The target was LP1G.18, a protein from Lysinibacillus; the sequence used may be just one domain of it.

Target sequence: MILVINEKESAVLALHLAIMRKSYKKLIKRDYKARRDVLMQSYDYLLEMVKEAVESENEVNEVHLDELDREVLCAVLSSYVDKLGEIDLNEEMIEQLQTMKELELRCKELMQCEHETA

The site was largely helical. A nonpolar patch formed by target A11, A14, L15, A18, I19, V54 and M93 was bordered by charged residues, including E7, K8, K22, E55 and E92. The binder was a 93-residue minibinder that met this surface mainly with its second and third helices.

Starting design: SEEEEEEEEEEEEEEEEEEEEIEEILSAAFKFLRLFRGVFKNKPKLRKEIIKSNLSIIELLLDLTGDPELRKKYKPLLQAELQEEEEEEEEEQ

Predicted starting complex, target first:
């Protein structure tokens, strides 16, 4: 699967992954250890790739995701959307929420098409 | 079960450093803000959107921590980042 992200999406996602890493690690503590380890590897891969996308200065970047990477990304995006839905948002946070919702939808649509990356 | 609870208790060592980890999270966030400012220096409208929205998220984190010492330390840094963004808009005129 290839996730296509623009500059804004990359920057928003990069910061979000950086600040939510510990919270995600706590969320998956209920899973068994071997699974927790591979999920955190996927999390760190996502963070690294998105950070590199920002540093590239390309307007659009392609990030290659396997099934676990996609699972982690969807979980992070879903948690973010849920948390922001519980609070009052200002205009900037509403824009960031919209960006993350669009990413979540694209990630889910690629899963439905079910041709993993070519 | 009790085995799983014991494993989580052993991993709770990272929770003992929770305040230090929050500060580490904040430091990483500001490091990314500085990165974005450099990367998007030639796209001021995009830079403003990215920095202001991410500053709002960082401020939310500070408010959620409930730690007045972290707020005292990092609120001025948030304001400084916003002020730099306003100054760069003027330079682009």
């Amino acid at each position: 699967m290839i996730l296509v992200i623009n500059e804004k999406e990359s920057a928003v996602l990069a910061l979000h992954l950086a600040i939510m890493r510990k919270s995600y690690k706590k969320l998956i503590k209920r899973d068994y250890k071997a699974r927790r380890d591979v999920l955190m590897q996927s999390y760190d891969y996502l963070l690294e790739m998105v950070k590199e996308a920002v540093e590239s200065e390309n307007e659009v970047n392609e990030v290659h995701l396997d099934e676990l990477d996609r699972e982690v990304l969807c979980a992070v995006l879903s948690s973010y959307v849920d948390k922001l839905g519980e609070i009052d948002l200002n205009e900037e946070m509403i824009e960031q929420l919209q960006t993350m919702k669009e990413l979540e939808l694209r990630c889910k649509e690629l899963m439905q098409c079910e041709h993993e990356t070519a | 079960s009790e085995e799983e609870e014991e494993e989580e208790e052993e991993e709770e060592e990272e929770e003992e450093e929770e305040e230090e980890e929050i500060e580490e999270i904040l430091s990483a966030a500001f490091k990314f803000l500085r990165l974005f400012r450099g990367v998007f220096k030639n796209k001021p409208k995009l830079r403003k959107e990215i920095i202001k929205s991410n500053l709002s998220i960082i401020e939310l984190l500070l408010d959620l921590t409930g730690d007045p010492e972290l707020r005292k330390k990092y609120k001025p840094l948030l304001q400084a980042e916003l002020q730099e963004e306003e100054e760069e808009e003027e330079e682009e005129q």

All structures and binding outcomes here were model predictions, and none was measured. Each step was compared with the template, meaning the best design up to that point. Residues belong to the binder unless marked as the target's.

The first step combined V39I, K43I, L46S and S56G, and was computed to be strongly unfavorable. V39 had rested on target V54 and E57, K43 had formed salt bridges with target E7 and E59, L46 had touched target E7, and S56 had hydrogen-bonded to target N90. The variant could not be placed reliably on the target, so the damage could not be traced to one substitution.

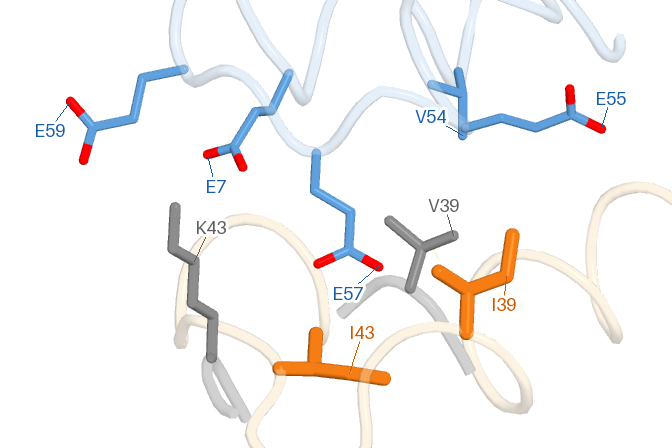
V39I and K43I laid onto the earlier pose near target E7, V54, E57 and E59, with old side chains gray, new ones orange and target residues blue. Only one of the repeated predictions is pictured each time, with dashes for its possible hydrogen bonds; a bond that most other predictions lack is treated as absent in the text.

E8R, E11Y, E21Q and F32H together were computed to be highly unfavorable. Positions 8 and 11 had little to do with the target. Q21 still lay against target K22 but lacked the charge for a salt bridge. F32 had covered target A14, A18 and K51, whereas H32 sat on A14, L15 and A18. A more polar ring probably suited this nonpolar patch less well.

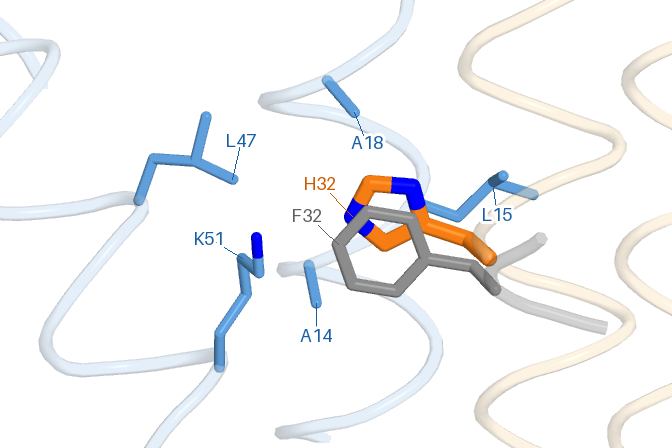
F32H beside target A14, L15, A18 and K51.

Next came E7W, K52E and L60F, a set computed to be unfavorable. Binder position 7 stayed clear of the target. F60 added target M93 to the leucine's contact with I87, but K52E put a negative charge beside target E92. Repulsion between those glutamates may have outweighed any gain in packing.

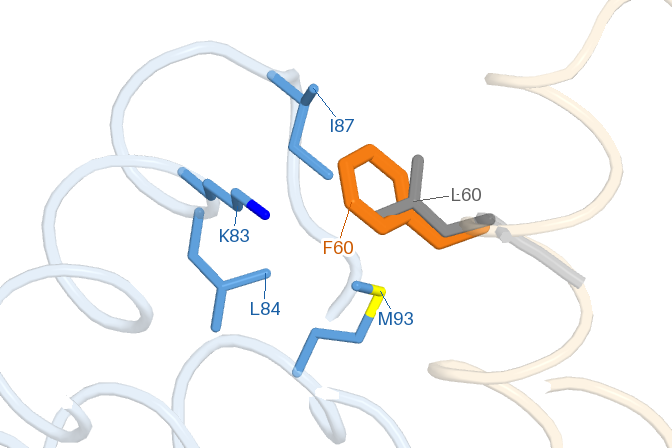
L60F with target K83, L84, I87 and M93.

A step with S53A, R71K, L78H and E85Q was computed to be favorable and became the template. Only position 53 was at the interface. Serine had touched target E92 and hydrogen-bonded to Q96, while alanine packed against both. N54 also lost its hydrogen bond to target Q96. A small, helix-favoring side chain may have been worth more than those bonds, although the three substitutions in the fourth helix could also have contributed.

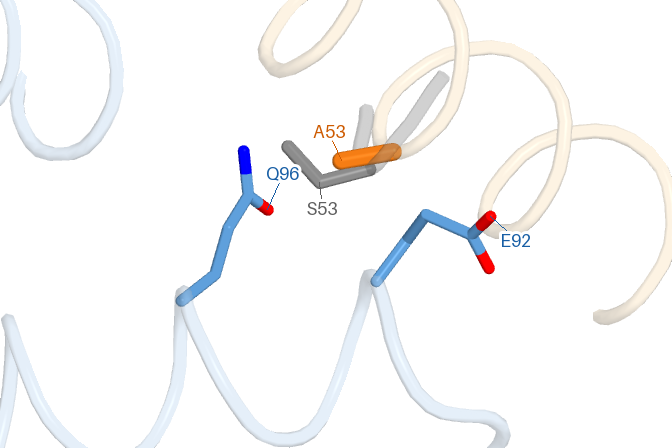
S53A next to target E92 and Q96.

For E21N, I25F, L35K and I57L, the computed effect was strongly unfavorable. N21 gave up the glutamate's packing on target K22 and its salt bridge with K26, and K35 left target E55. F25 spread from target I19 to M20 and S23, and L57 settled onto target L15, I19 and M93, which isoleucine had only grazed. That extra packing evidently did not rescue the combination.

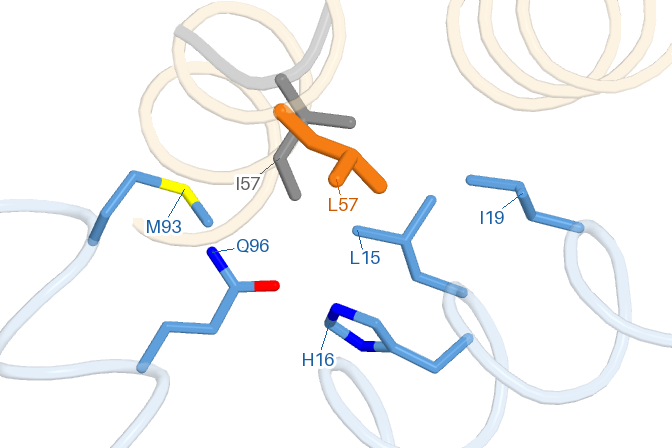
I57L among target L15, H16, I19, M93 and Q96.

L35R on its own was computed to be very unfavorable. Leucine had packed against target E55, and although arginine might be expected to pair with a glutamate, it made no lasting target contact. As with lysine in the preceding step, a long charged side chain seemed a poor replacement for leucine's compact nonpolar surface.

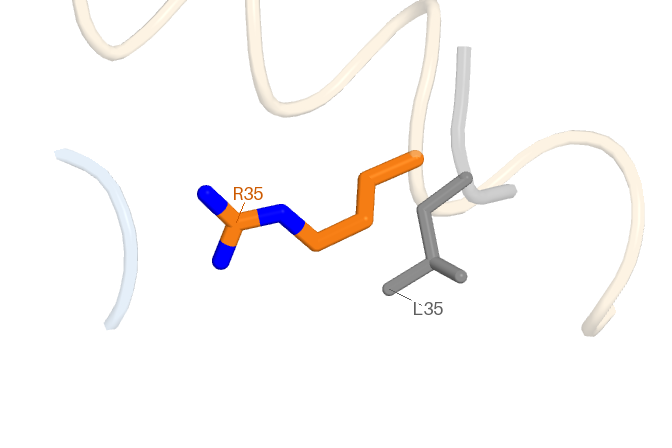
L35R with the old binder laid onto the new pose, and no target residue near enough to be drawn.

The substitutions E17Q, E20Q, E24G and E49D were computed to be strongly unfavorable as a group. Positions 17 and 20 held no stable contact before or after. G24 lost the salt bridge to target K22, and the shorter D49 lost the one to target K8 while staying near the like charge of target E95. These lost pairings were a plausible cause, as was glycine's tendency to loosen a helix.

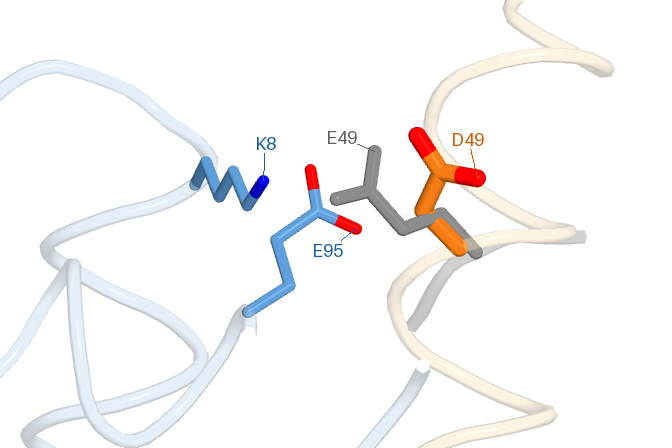
E49D with target K8 and E95.

E17Q and E49D were then combined with F32I and F40Y, and the result was computed to be highly unfavorable. In the template, F32 covered target A14, L15 and A18, F40 touched target A11, and E49 paired with target K8. No dependable binding arrangement emerged for the variant, which left each substitution's part unresolved.

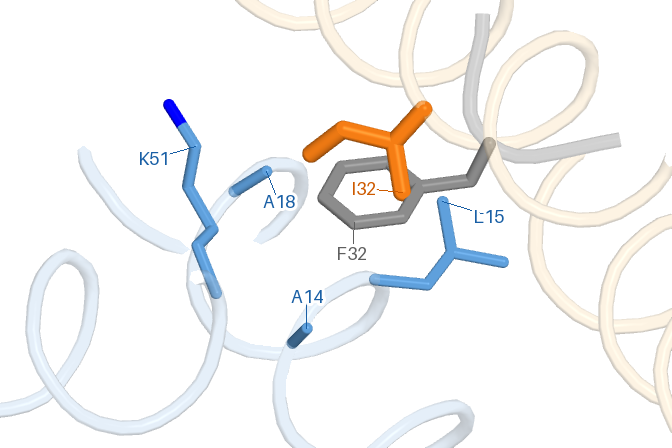
F32I alongside target A14, L15, A18 and K51.

The single substitution L35Q was computed to be unfavorable. Glutamine did not keep leucine's contact with target E55, and the binder shifted, with E21 leaving target K22 and K26 and F36 leaving target A11. Since a neutral polar residue also fared poorly, charge alone was unlikely to be the problem at position 35. Leucine's particular shape and nonpolar character probably helped seat the helix.

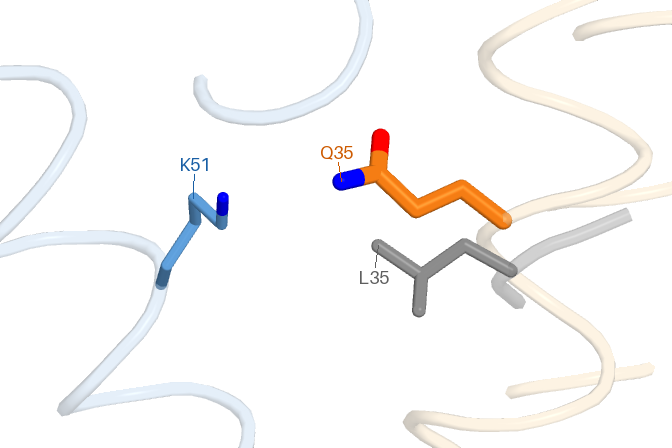
L35Q near target K51, with the old binder laid onto the new pose.

Introducing E24M, L35V, K43V and K52E was computed to be strongly unfavorable. The set shortened L35 and removed the charges that had paired E24 with target K22, K43 with target E7, and K52 with target E92. The variant's position on the target was too uncertain to read new contacts from, but lost charge complementarity was a reasonable suspect.

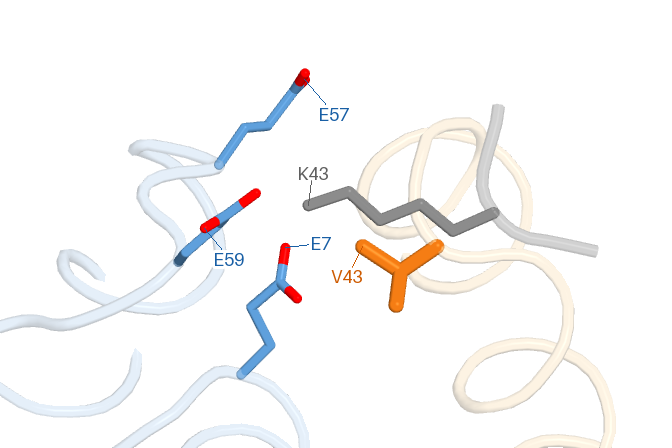
K43V laid onto the earlier pose, with target E7, E57 and E59.

I25M, made alone, was computed to be favorable and was carried forward. Methionine lay on target I19 just as isoleucine had. Nearby, A28 gained packing on target A18 and I19, and E20 formed a salt bridge with target K22. The flexible, unbranched side chain may have let the second helix fit more closely against the target.

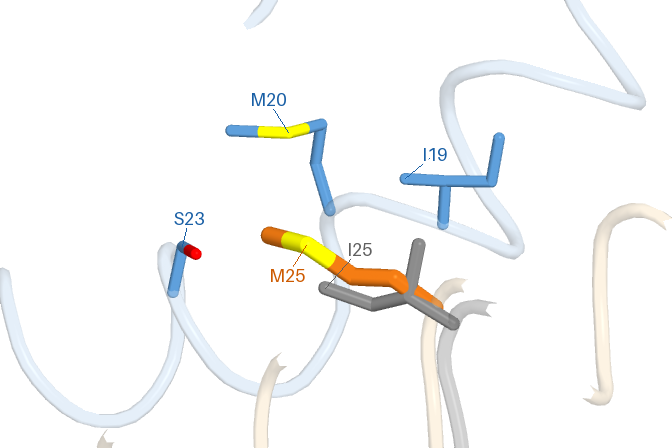
I25M beside target I19, M20 and S23.

The combination of E17D, F40Y, K52R and N54A was computed to be favorable, giving a new template. Y40 traded phenylalanine's contact with target A11 for packing on target E7 and E57, plus a backbone hydrogen bond with the latter. A54 kept asparagine's contact with target L15, a neighbor that probably suited a nonpolar residue better. R52 stayed against target E92 without a salt bridge, D17 lost the one to target K29, and A53 and S56 gained hydrogen bonds to target Q96. No substitution could be credited alone, and F40Y had earlier belonged to an unfavorable set.

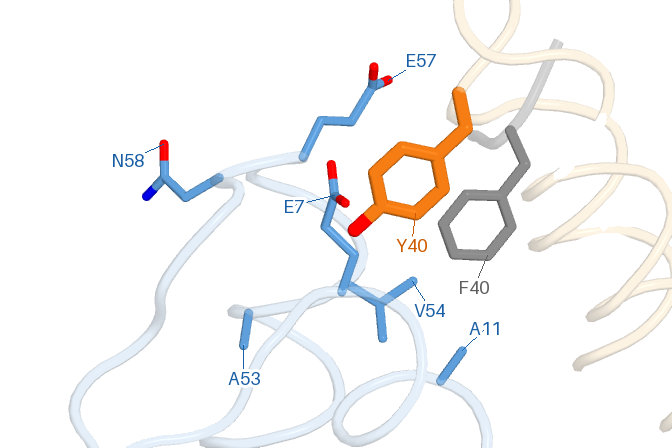
F40Y with target E7, A11, V54 and E57.

With E3G, I50T and L61I, the computed outcome was favorable, and the template took on all three. Position 3 was away from the target, T50 touched target A11 as isoleucine had, and I61 brushed target I19, where leucine had held no contact. E13 gained a salt bridge with target K29, while Y40 lost its contacts with target E7 and E57. These changes did not clearly explain the improvement.

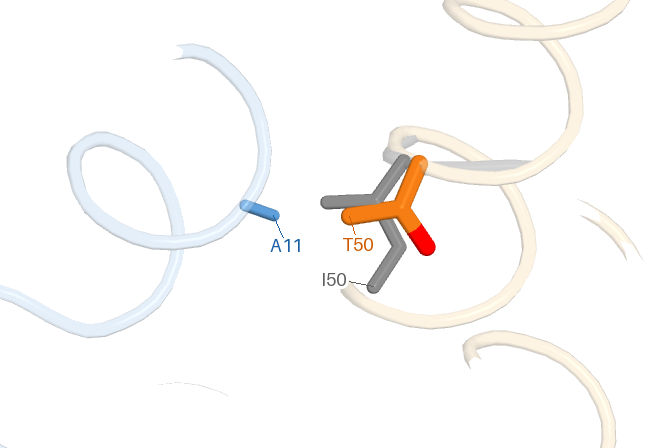
I50T next to target A11.

E24W, K43N and I57F were jointly computed to be unfavorable. W24 packed on target R21 and K22 and hydrogen-bonded to the backbone of target A18, but gave up the salt bridge with K22. N43 reduced the salt bridge with target E7 to a hydrogen bond. F57 kept isoleucine's contacts with target L15, H16, I19 and M93 and also reached Y80. E13 and E49 lost their salt bridges too, suggesting that added bulk did not make up for lost charge pairs.

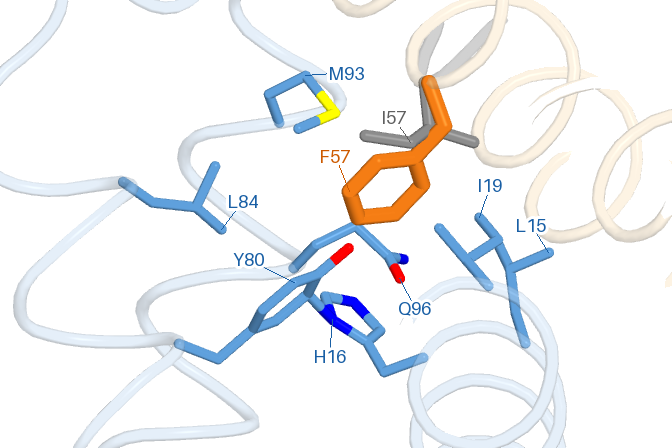
I57F among target L15, H16, I19, Y80 and M93.

The set E14A, A28G, F32V and E49T was computed to be very unfavorable. Position 14 made no lasting contact either way. A28 had packed on target A18 and I19, whereas glycine only skimmed A18. V32 retained target A14 and L15 but fell short of A18 and K51, and T49 lost the salt bridge to target K8. Thinner coverage of the nonpolar patch probably contributed.

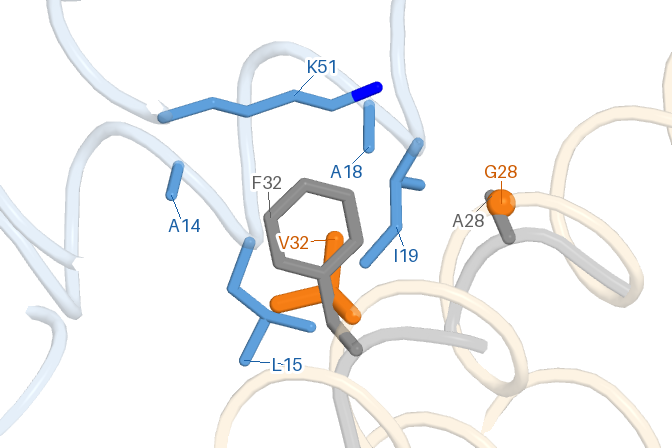
F32V and A28G with target A14, L15, A18, I19 and K51.

Together, E24Q, L46K and A54I were computed to be strongly unfavorable. Q24 touched target K22 without a salt bridge. L46 had packed on target E7 and K8, but lysine hardly met E7 and may have been repelled by K8. I54 contacted target L15 as alanine had, and its bulk may have disturbed the helix nearby, where S56 lost its hydrogen bond to target Q96.

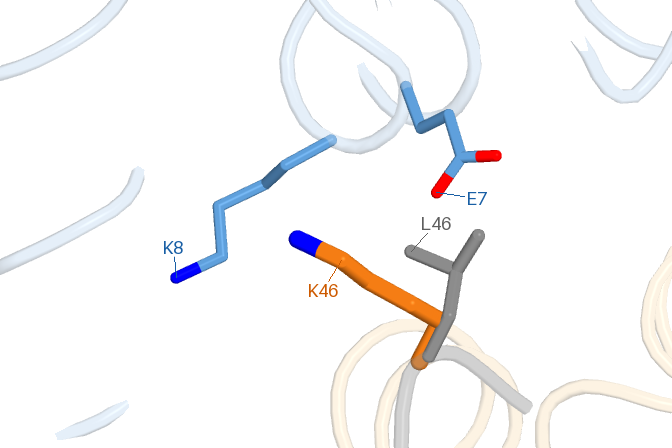
L46K near target E7 and K8.

The best design overall was the template obtained with E3G, I50T and L61I, which also carried S53A, R71K, L78H, E85Q, I25M, E17D, F40Y, K52R and N54A. It was computed to be far more favorable than the starting design, with a confidently predicted interface.

Final design: SEGEEEEEEEEEEEEEDEEEEIEEMLSAAFKFLRLFRGVYKNKPKLRKETIRAALSIIELILDLTGDPELKKKYKPLHQAELQEQEEEEEEEQ

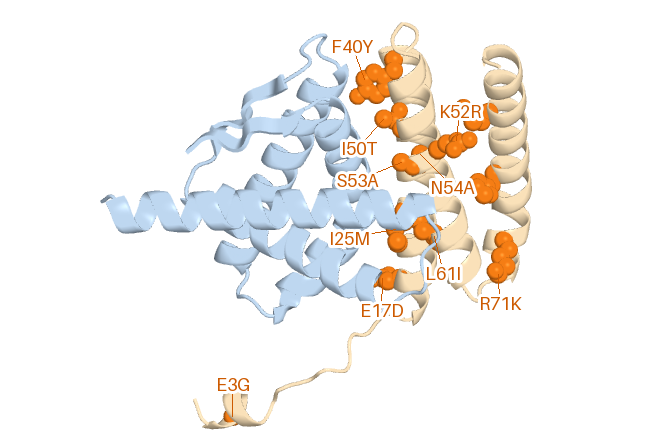
The whole final complex, with the target pale blue, the binder pale orange and side chains that differ from the start as orange spheres.

The predictions favored a close nonpolar fit across the middle of the site. F32 and F36 covered target A11, A14, L15, A18 and V54, while M25, A28 and A29 gathered around target I19. I57 and L60 met target M93, and L35 ended up against target K51. Small residues at 50, 53 and 54 accompanied better outcomes, facing target A11, Q96 and L15 respectively. The clearest evidence, from single substitutions, favored methionine over isoleucine at 25 and leucine over arginine or glutamine at 35.

Around that core, the predictions favored complementary charges: glutamates at 20 and 24 for target K22, at 13 for target K29 and at 49 for target K8, with lysine at 43 for target E7 and a basic residue at 52 for target E92. They argued against polar residues at 35 and, less directly because those substitutions came in groups, against smaller side chains at 32, glycine in the contacting helices, glutamate at 52, and giving up the salt bridges at 24, 43 or 49.